Researcher: What surface of the target, erythromycin esterase, does this 90-residue minibinder cover? Here are the starting sequences.

Target: MGDARATDMGQRRGEVNIGQLMREEYGRGKVFNIGFTTHTGTVAAADDWDTPVQLKDVRKSMPGSWEHLFHKAAMPEFALDLRSGSQDLRAALEGPLLERAIGVIYRPRTERQSHYFYASLSNQFDAVIHLDETSALTPLEKAETYPFAV

Binder: QPILRIYKSKDPEYPPLLEFGNVVLAIDKDGKAKILPASDVPYDTISVDKRDPKKIKKEIKEKFGDDNVKVGVEVDASGNIILLTIVFLN

Folding the sequences together gives this model.
């Protein structure tokens, strides 16, 4: 998730994240948010807070999502420039469509409710990198944000 | 497997580049971006451990200049990058 104001989580639930905070502090022109999407693969995630991390299969992205739309392009990886790209590209990616977010917790049985939210990609990100299949690299204890750590 | 590669330009007319797989993203200090196929880039590469956010931040800061950027990296529990935010200060 990039700029939460471009998502139903930010608009309806009042959620704020790093992509929004940086744009508010420094201005949209100085902040470049790069998002990453995937169709399927594996992830190291827990069933719930304070439960063990497990290697889990990431379900194929559902129809009506950005990830599924990008999967249908049949390319294993590509990038979209939403900052300097054509107005037609920005309009096509305004949405909203569903976006999937998987962090510390992944609940495949309730994936639509737990992990999908409506989002505008072109208002959320300045570029999107699609990697159609990804794999868990190294299990971590939890997902972390490193905005200003050294 | 996703791979972050950071290109150091030999040509002062080309912007610094970030590479993810076969895709190269060039972002200048004013936030202007360009997508290039990796085959079209006459750049030396600097390999970065893509699973270490501190190394990723360090390489981006070296590429754009320490005092010119702030870098945020969000990863999932697997170590895959899910958000990369670059703030251009100057």
């Amino acid at each position: 998730m990039g700029d939460a104001r471009a998502t139903d989580m930010g608009q309806r639930r009042g959620e704020v994240n790093i992509g929004q905070l940086m744009r508010e502090e420094y201005g949209r022109g100085k902040v470049f948010n790069i998002g990453f999407t995937t169709h399927t693969g594996t992830v190291a995630a827990a069933d719930d807070w304070d439960t063990p991390v497990q290697l889990k299969d990431v379900r194929k992205s559902m129809p009506g999502s950005w990830e599924h739309l990008f999967h249908k392009a049949a390319m294993p990886e590509f990038a979209l420039d939403l900052r300097s790209g054509s107005q037609d590209l920005r309009a096509a990616l305004e949405g909203p469509l569903l976006e999937r977010a998987i962090g510390v917790i992944y609940r495949p049985r309730t994936e639509r409710q737990s992990h999908y939210f409506y989002a505008s990609l072109s208002n959320q990100f300045d570029a999107v990198i699609h990697l159609d299949e990804t794999s868990a690299l190294t299990p971590l204890e939890k997902a972390e944000t490193y905005p200003f750590a050294v | 497997q996703p791979i972050l590669r950071i290109y150091k330009s030999k040509d002062p007319e080309y912007p610094p580049l970030l590479e993810f797989g076969n895709v190269v993203l060039a972002i200048d200090k004013d936030g202007k971006a360009k997508i290039l196929p990796a085959s079209d880039v006459p750049y030396d590469t600097i390999s970065v451990d893509k699973r270490d956010p501190k190394k990723i931040k360090k390489e981006i800061k070296e590429k754009f200049g320490d005092d010119n950027v702030k870098v945020g990296v969000e990863v999932d529990a697997s170590g895959n990058i899910i958000l990369l935010t670059i703030v251009f200060l100057n």

Modeller: It covers an exposed β-sheet edge, with the neighbouring helices and loops. The binder's last strand, strand 6, pairs through its backbone with target K30, F32 and I34, while a binder loop around S78 reaches toward target A44 and S135 to T138. All structures and outcomes here are computed predictions, untested by experiment. Each trial is compared with the best design so far, the parent sequence.

Researcher: The first trial makes two replacements in binder loops, G31->M + I81->L. What happens?

Modeller: The pair is predicted to stabilize the complex and becomes the parent sequence. G31 offers only a backbone hydrogen bond to target R83, whereas the long, flexible methionine lies against target K30, V31, F32 and R83. L81 touches target F36 just as isoleucine does. Extra buried surface at 31 is a plausible reason, though neither replacement is tested alone.

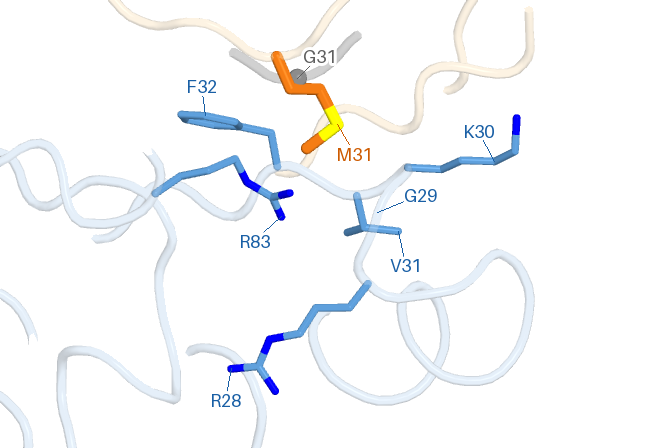
G31->M beside target K30, V31, F32 and R83, with the old side chain gray, the new one orange and target residues blue. Here and below, any dashes link polar atoms that lie close in one sampled model; the text counts only contacts that most of the models share.

Researcher: What about I86->T, in strand 6?

Modeller: That is a predicted loss. Both residues make the same backbone hydrogen bond with target F32, while elsewhere binder M31 leaves target R83. The strand pairing doesn't explain the result, but a smaller, polar side chain may support this strand less well.

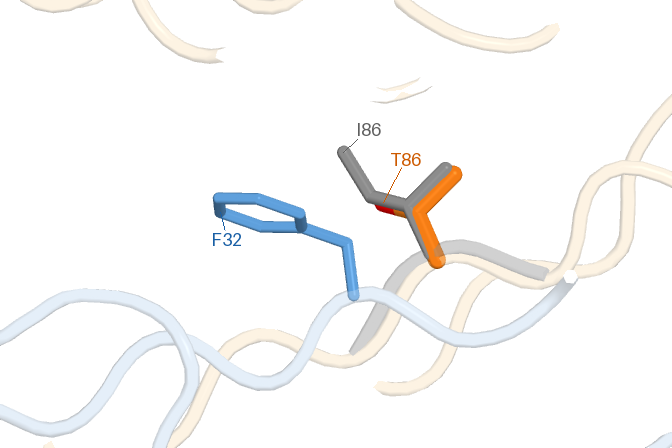
I86->T next to target F32.

Researcher: And the loop replacements M31->N + S78->I?

Modeller: The predicted loss is large, and the binder can no longer be placed reliably. In the parent, M31 covers target K30 to F32 and R83, and S78 nestles against target A44 and A136. Asparagine may give up nonpolar contact and branched isoleucine may crowd the loop, but their effects can't be separated.

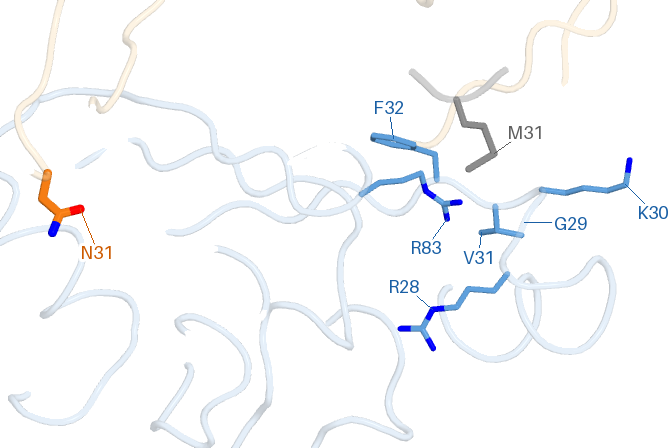
M31->N near target K30, V31, F32 and R83, with the variant laid onto the earlier design's pose.

Researcher: How does G72->V + L84->Y fare?

Modeller: It is predicted to destabilize the complex severely, leaving the binding position uncertain. L84, in strand 6, pairs with the backbone of target I34 and rests against that residue, where tyrosine may be too bulky. G72, in strand 5, has no steady target contact, although adding a side chain there could disturb the binder's own fold.

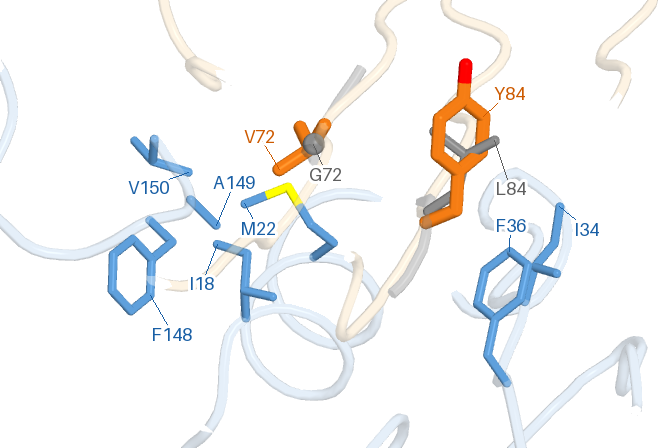
L84->Y + G72->V with target I18, M22, I34 and F36.

Researcher: What does A77->S + S78->N do to that loop?

Modeller: It brings a predicted loss. In the parent, A77 only grazes target A44, A45, G103 and L140, and S78 lies against A44 and A136. Both new residues hydrogen-bond to the A44 backbone, but N78 no longer touches A136. Polar groups must shed water to form such bonds, so the net return may be poor.

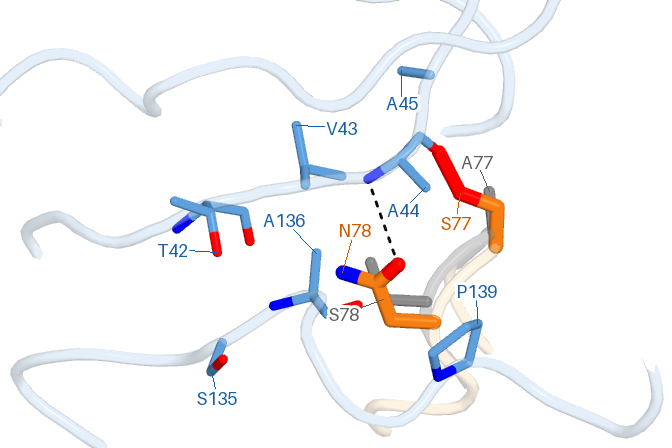
S78->N + A77->S near target V43, A44, A45 and A136.

Researcher: Next is I3->K + M31->G, which restores the starting glycine.

Modeller: These replacements are predicted to destabilize the complex. G31 has none of the methionine's contacts, and the binder shifts, with its F20 leaving target F36 and its N22 and V23 leaving target E77. That fits a useful role for M31 in this pose. However, K3 in strand 1, while making no steady target contact, could also unsettle the fold.

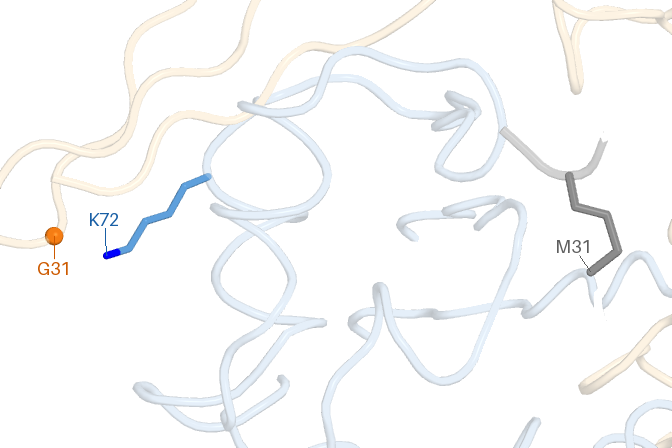
M31->G with target K72, the old binder laid onto the new pose.

Researcher: What follows from L83->K + F88->H, both in strand 6?

Modeller: A predicted loss follows. K83 still touches target F125, and H88 keeps the backbone bond to target K30. Elsewhere, binder I82 gains a backbone bond with target F36, and binder E74 leaves target I18. Charge beside an aromatic ring may be costly to bury, but the more polar residue at 88 could matter too.

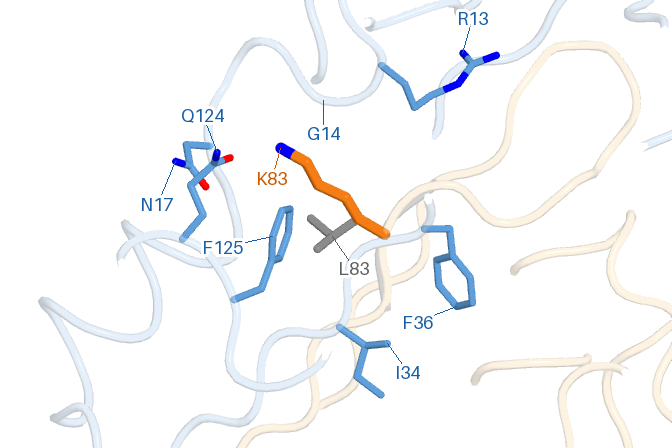
L83->K near target I34, F36 and F125.

Researcher: And P2->R, near the binder's N-terminus?

Modeller: The prediction is essentially unchanged, so the parent sequence stays. Proline has no steady target contact here, while arginine reaches target L131 and T134. Touching the rim with a flexible side chain apparently adds little.

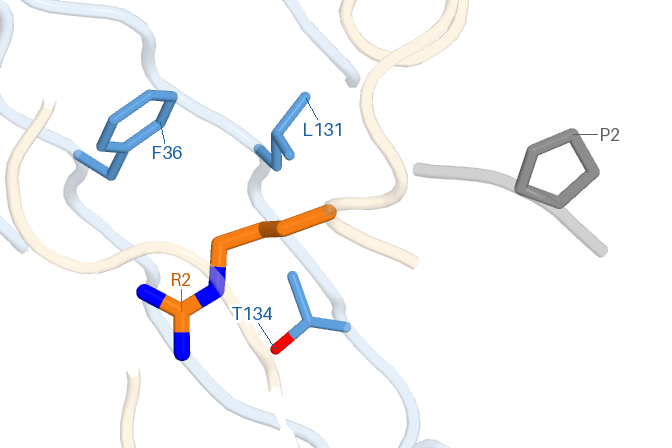
P2->R near target F36, L131 and T134, the old binder laid onto the new pose.

Researcher: What is the outcome of K61->L + L84->Q?

Modeller: A large predicted loss, with no dependable placement of the binder. K61, in helix 1, has no steady target contact, whereas glutamine at 84 would put a polar amide where leucine meets target I34. That makes 84 the likelier cause, without isolating it.

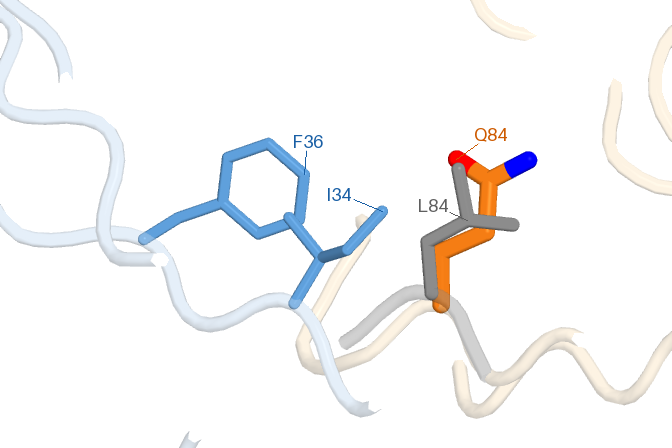
L84->Q beside target I34 and F36.

Researcher: How about V87->D alone?

Modeller: This single replacement is predicted to destabilize the complex greatly, and the binding arrangement becomes unclear. V87, in strand 6, sits among target M22, Y26 and V31. Aspartate would probably bury a charge in that hydrophobic patch, and it also favors β-strands much less than valine does.

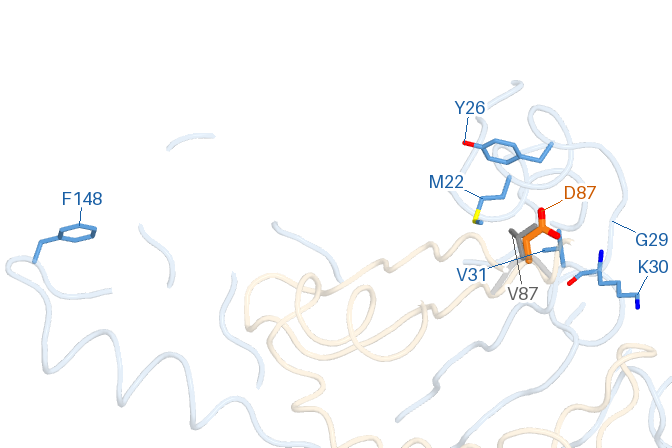
V87->D among target M22, Y26 and V31.

Researcher: In the same strand, what about T85->V + F88->I?

Modeller: The result is a predicted loss. T85 touches target M22 and hydrogen-bonds to target N33. Valine, similar in shape but lacking the hydroxyl, keeps M22 and adds target F148 while giving up that bond. I88 retains the backbone bond to target K30. Leaving N33 without its partner may be the cost, though F88 is replaced as well.

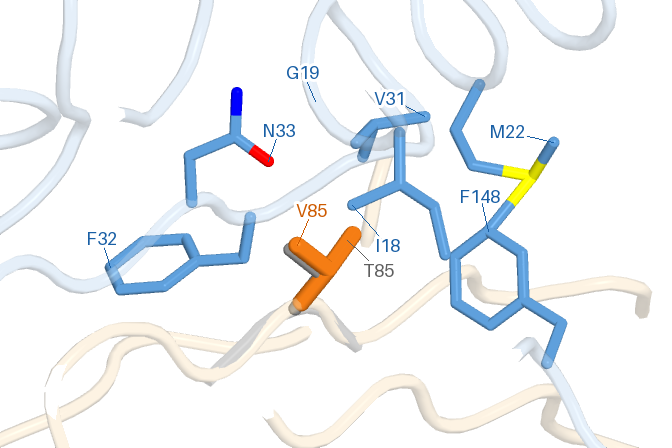
T85->V near target M22, N33 and F148.

Researcher: What does the loop replacement K50->L give?

Modeller: It gives a predicted gain and becomes the parent sequence. Lysine has no steady target contact, but leucine settles against target F36 and I129, a nonpolar surface that probably suits it. The binder shifts as well. Its F20 moves from target F36 to E77, its L18 meets target F32 and I34, and its N22 and V23 let go of E77.

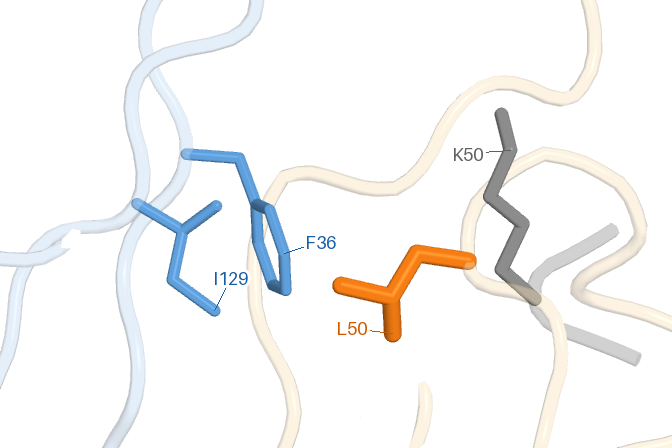
K50->L beside target F36 and I129, the old binder laid onto the new pose.

Researcher: And K32->N + L83->V on that parent?

Modeller: Together they are predicted to stabilize the complex, and both are carried forward. Binder loop position 32 has no steady target contact before or after. L83 touches target N33 and F125, while the shorter valine touches only F125. Binder L25 gains target A127 as L18 leaves I34. Valine's preference for strands may help, but the contacts single out neither replacement.

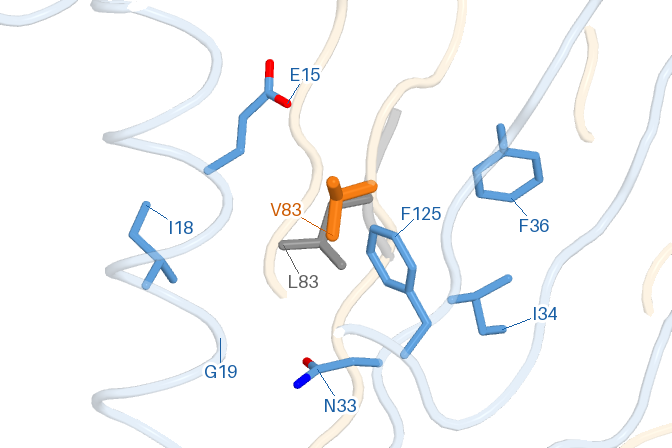
L83->V near target N33, I34 and F125.

Researcher: What happens with I82->Y + V87->I, in strand 6?

Modeller: They produce a predicted loss. Y82 keeps the backbone bond with target F36 and reaches target M1, while I87 adds target K30 to valine's contacts. Meanwhile binder S78 loses its hydrogen bonds to the backbones of target A44 and T138. The extra bulk may ease that loop out of position.

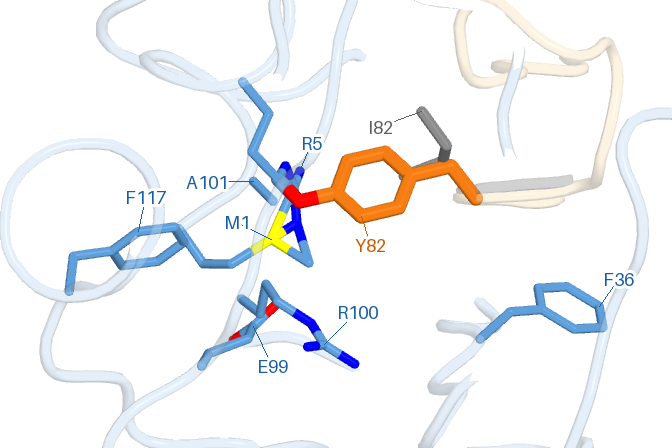
I82->Y near target M1 and F36.

Researcher: How does I82->H + V83->L compare?

Modeller: It shows a large predicted loss. H82 still pairs with the backbone of target F36, L83 still touches target F125, and binder L18 regains target I34, so the contacts don't explain the drop. Leucine at 83 is tolerated in earlier parents, which casts some suspicion on histidine or on the combination.

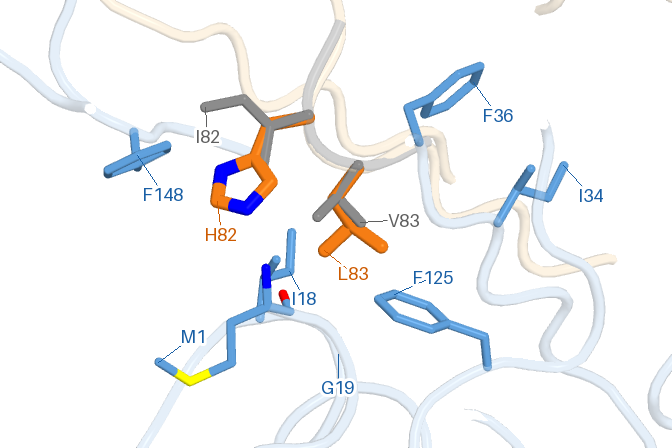
V83->L + I82->H near target I34, F36 and F125.

Researcher: And I86->L?

Modeller: No appreciable change is predicted, and the parent sequence keeps I86. The backbone bond with target F32 persists, and binder I27 picks up target V31. Since leucine is tolerated and threonine is not as good, hydrophobic bulk seems to matter more here than exact shape.

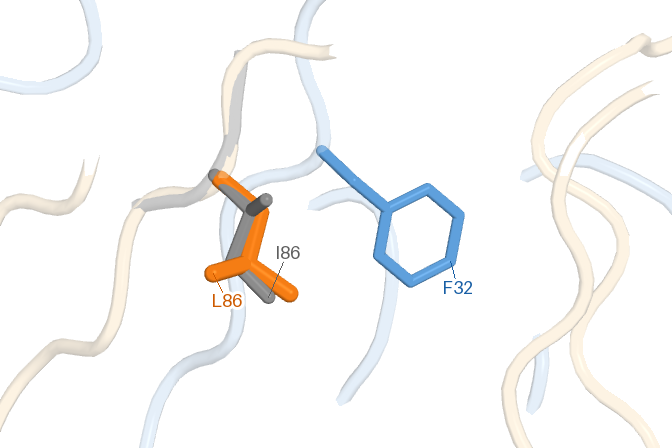
I86->L next to target F32.

Researcher: What about V83->F + L84->N?

Modeller: This pair is predicted to destabilize the complex sharply, and no trustworthy binding arrangement emerges. In the parent, V83 meets target F125, and L84 pairs with target I34 while resting against I34 and F36. Phenylalanine may crowd the first site, and the short, polar asparagine would cover the second poorly. Either could be responsible.

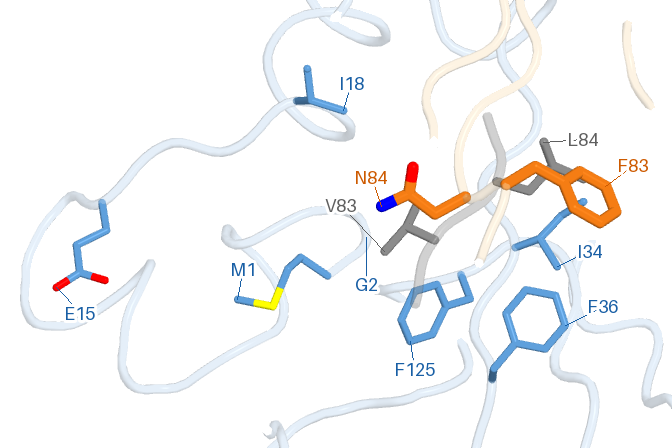
L84->N + V83->F near target I34, F36 and F125.

Researcher: Which design comes out best overall?

Modeller: The one carrying G31->M + K32->N + K50->L + I81->L + L83->V. It represents a large predicted gain over the start, and its interface is modelled with confidence.

Final sequence: QPILRIYKSKDPEYPPLLEFGNVVLAIDKDMNAKILPASDVPYDTISVDLRDPKKIKKEIKEKFGDDNVKVGVEVDASGNLIVLTIVFLN

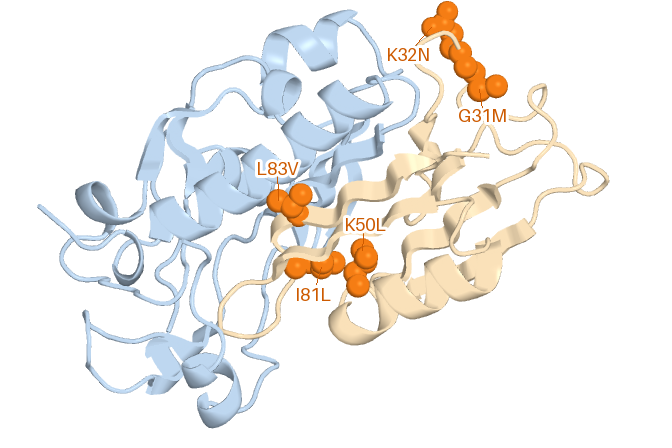
The whole final complex, with the target pale blue, the binder pale orange and side chains that differ from the start as orange spheres.

Researcher: So what does this target want from a binder?

Modeller: The predictions favor a strand that extends the target's sheet, with binder positions 82, 84, 86 and 88 bonding through their backbones to target F36, I34, F32 and K30. Along it they favor medium-sized aliphatic side chains: V87 against target M22, Y26 and V31, L84 against I34 and F36, V83 against F125, and isoleucine or leucine at 86. T85 supplies a hydroxyl for target N33.

Around that strand, they favor leucine at binder position 50, covering target F36 and I129, and a small serine at 78, where the loop bonds to the backbones of target A44, L137 and T138. Methionine at 31 appears helpful early on, but has no steady target contact in the final pose.

The clearest things to avoid are aspartate at 87 and threonine at 86, each tested alone. Polar or aromatic residues at 82 and 84, and larger ones at 78, also accompany predicted losses, though always alongside another replacement. Extra contacts alone are a poor guide, and the predictions lean toward well-fitted nonpolar side chains that preserve the backbone pairing.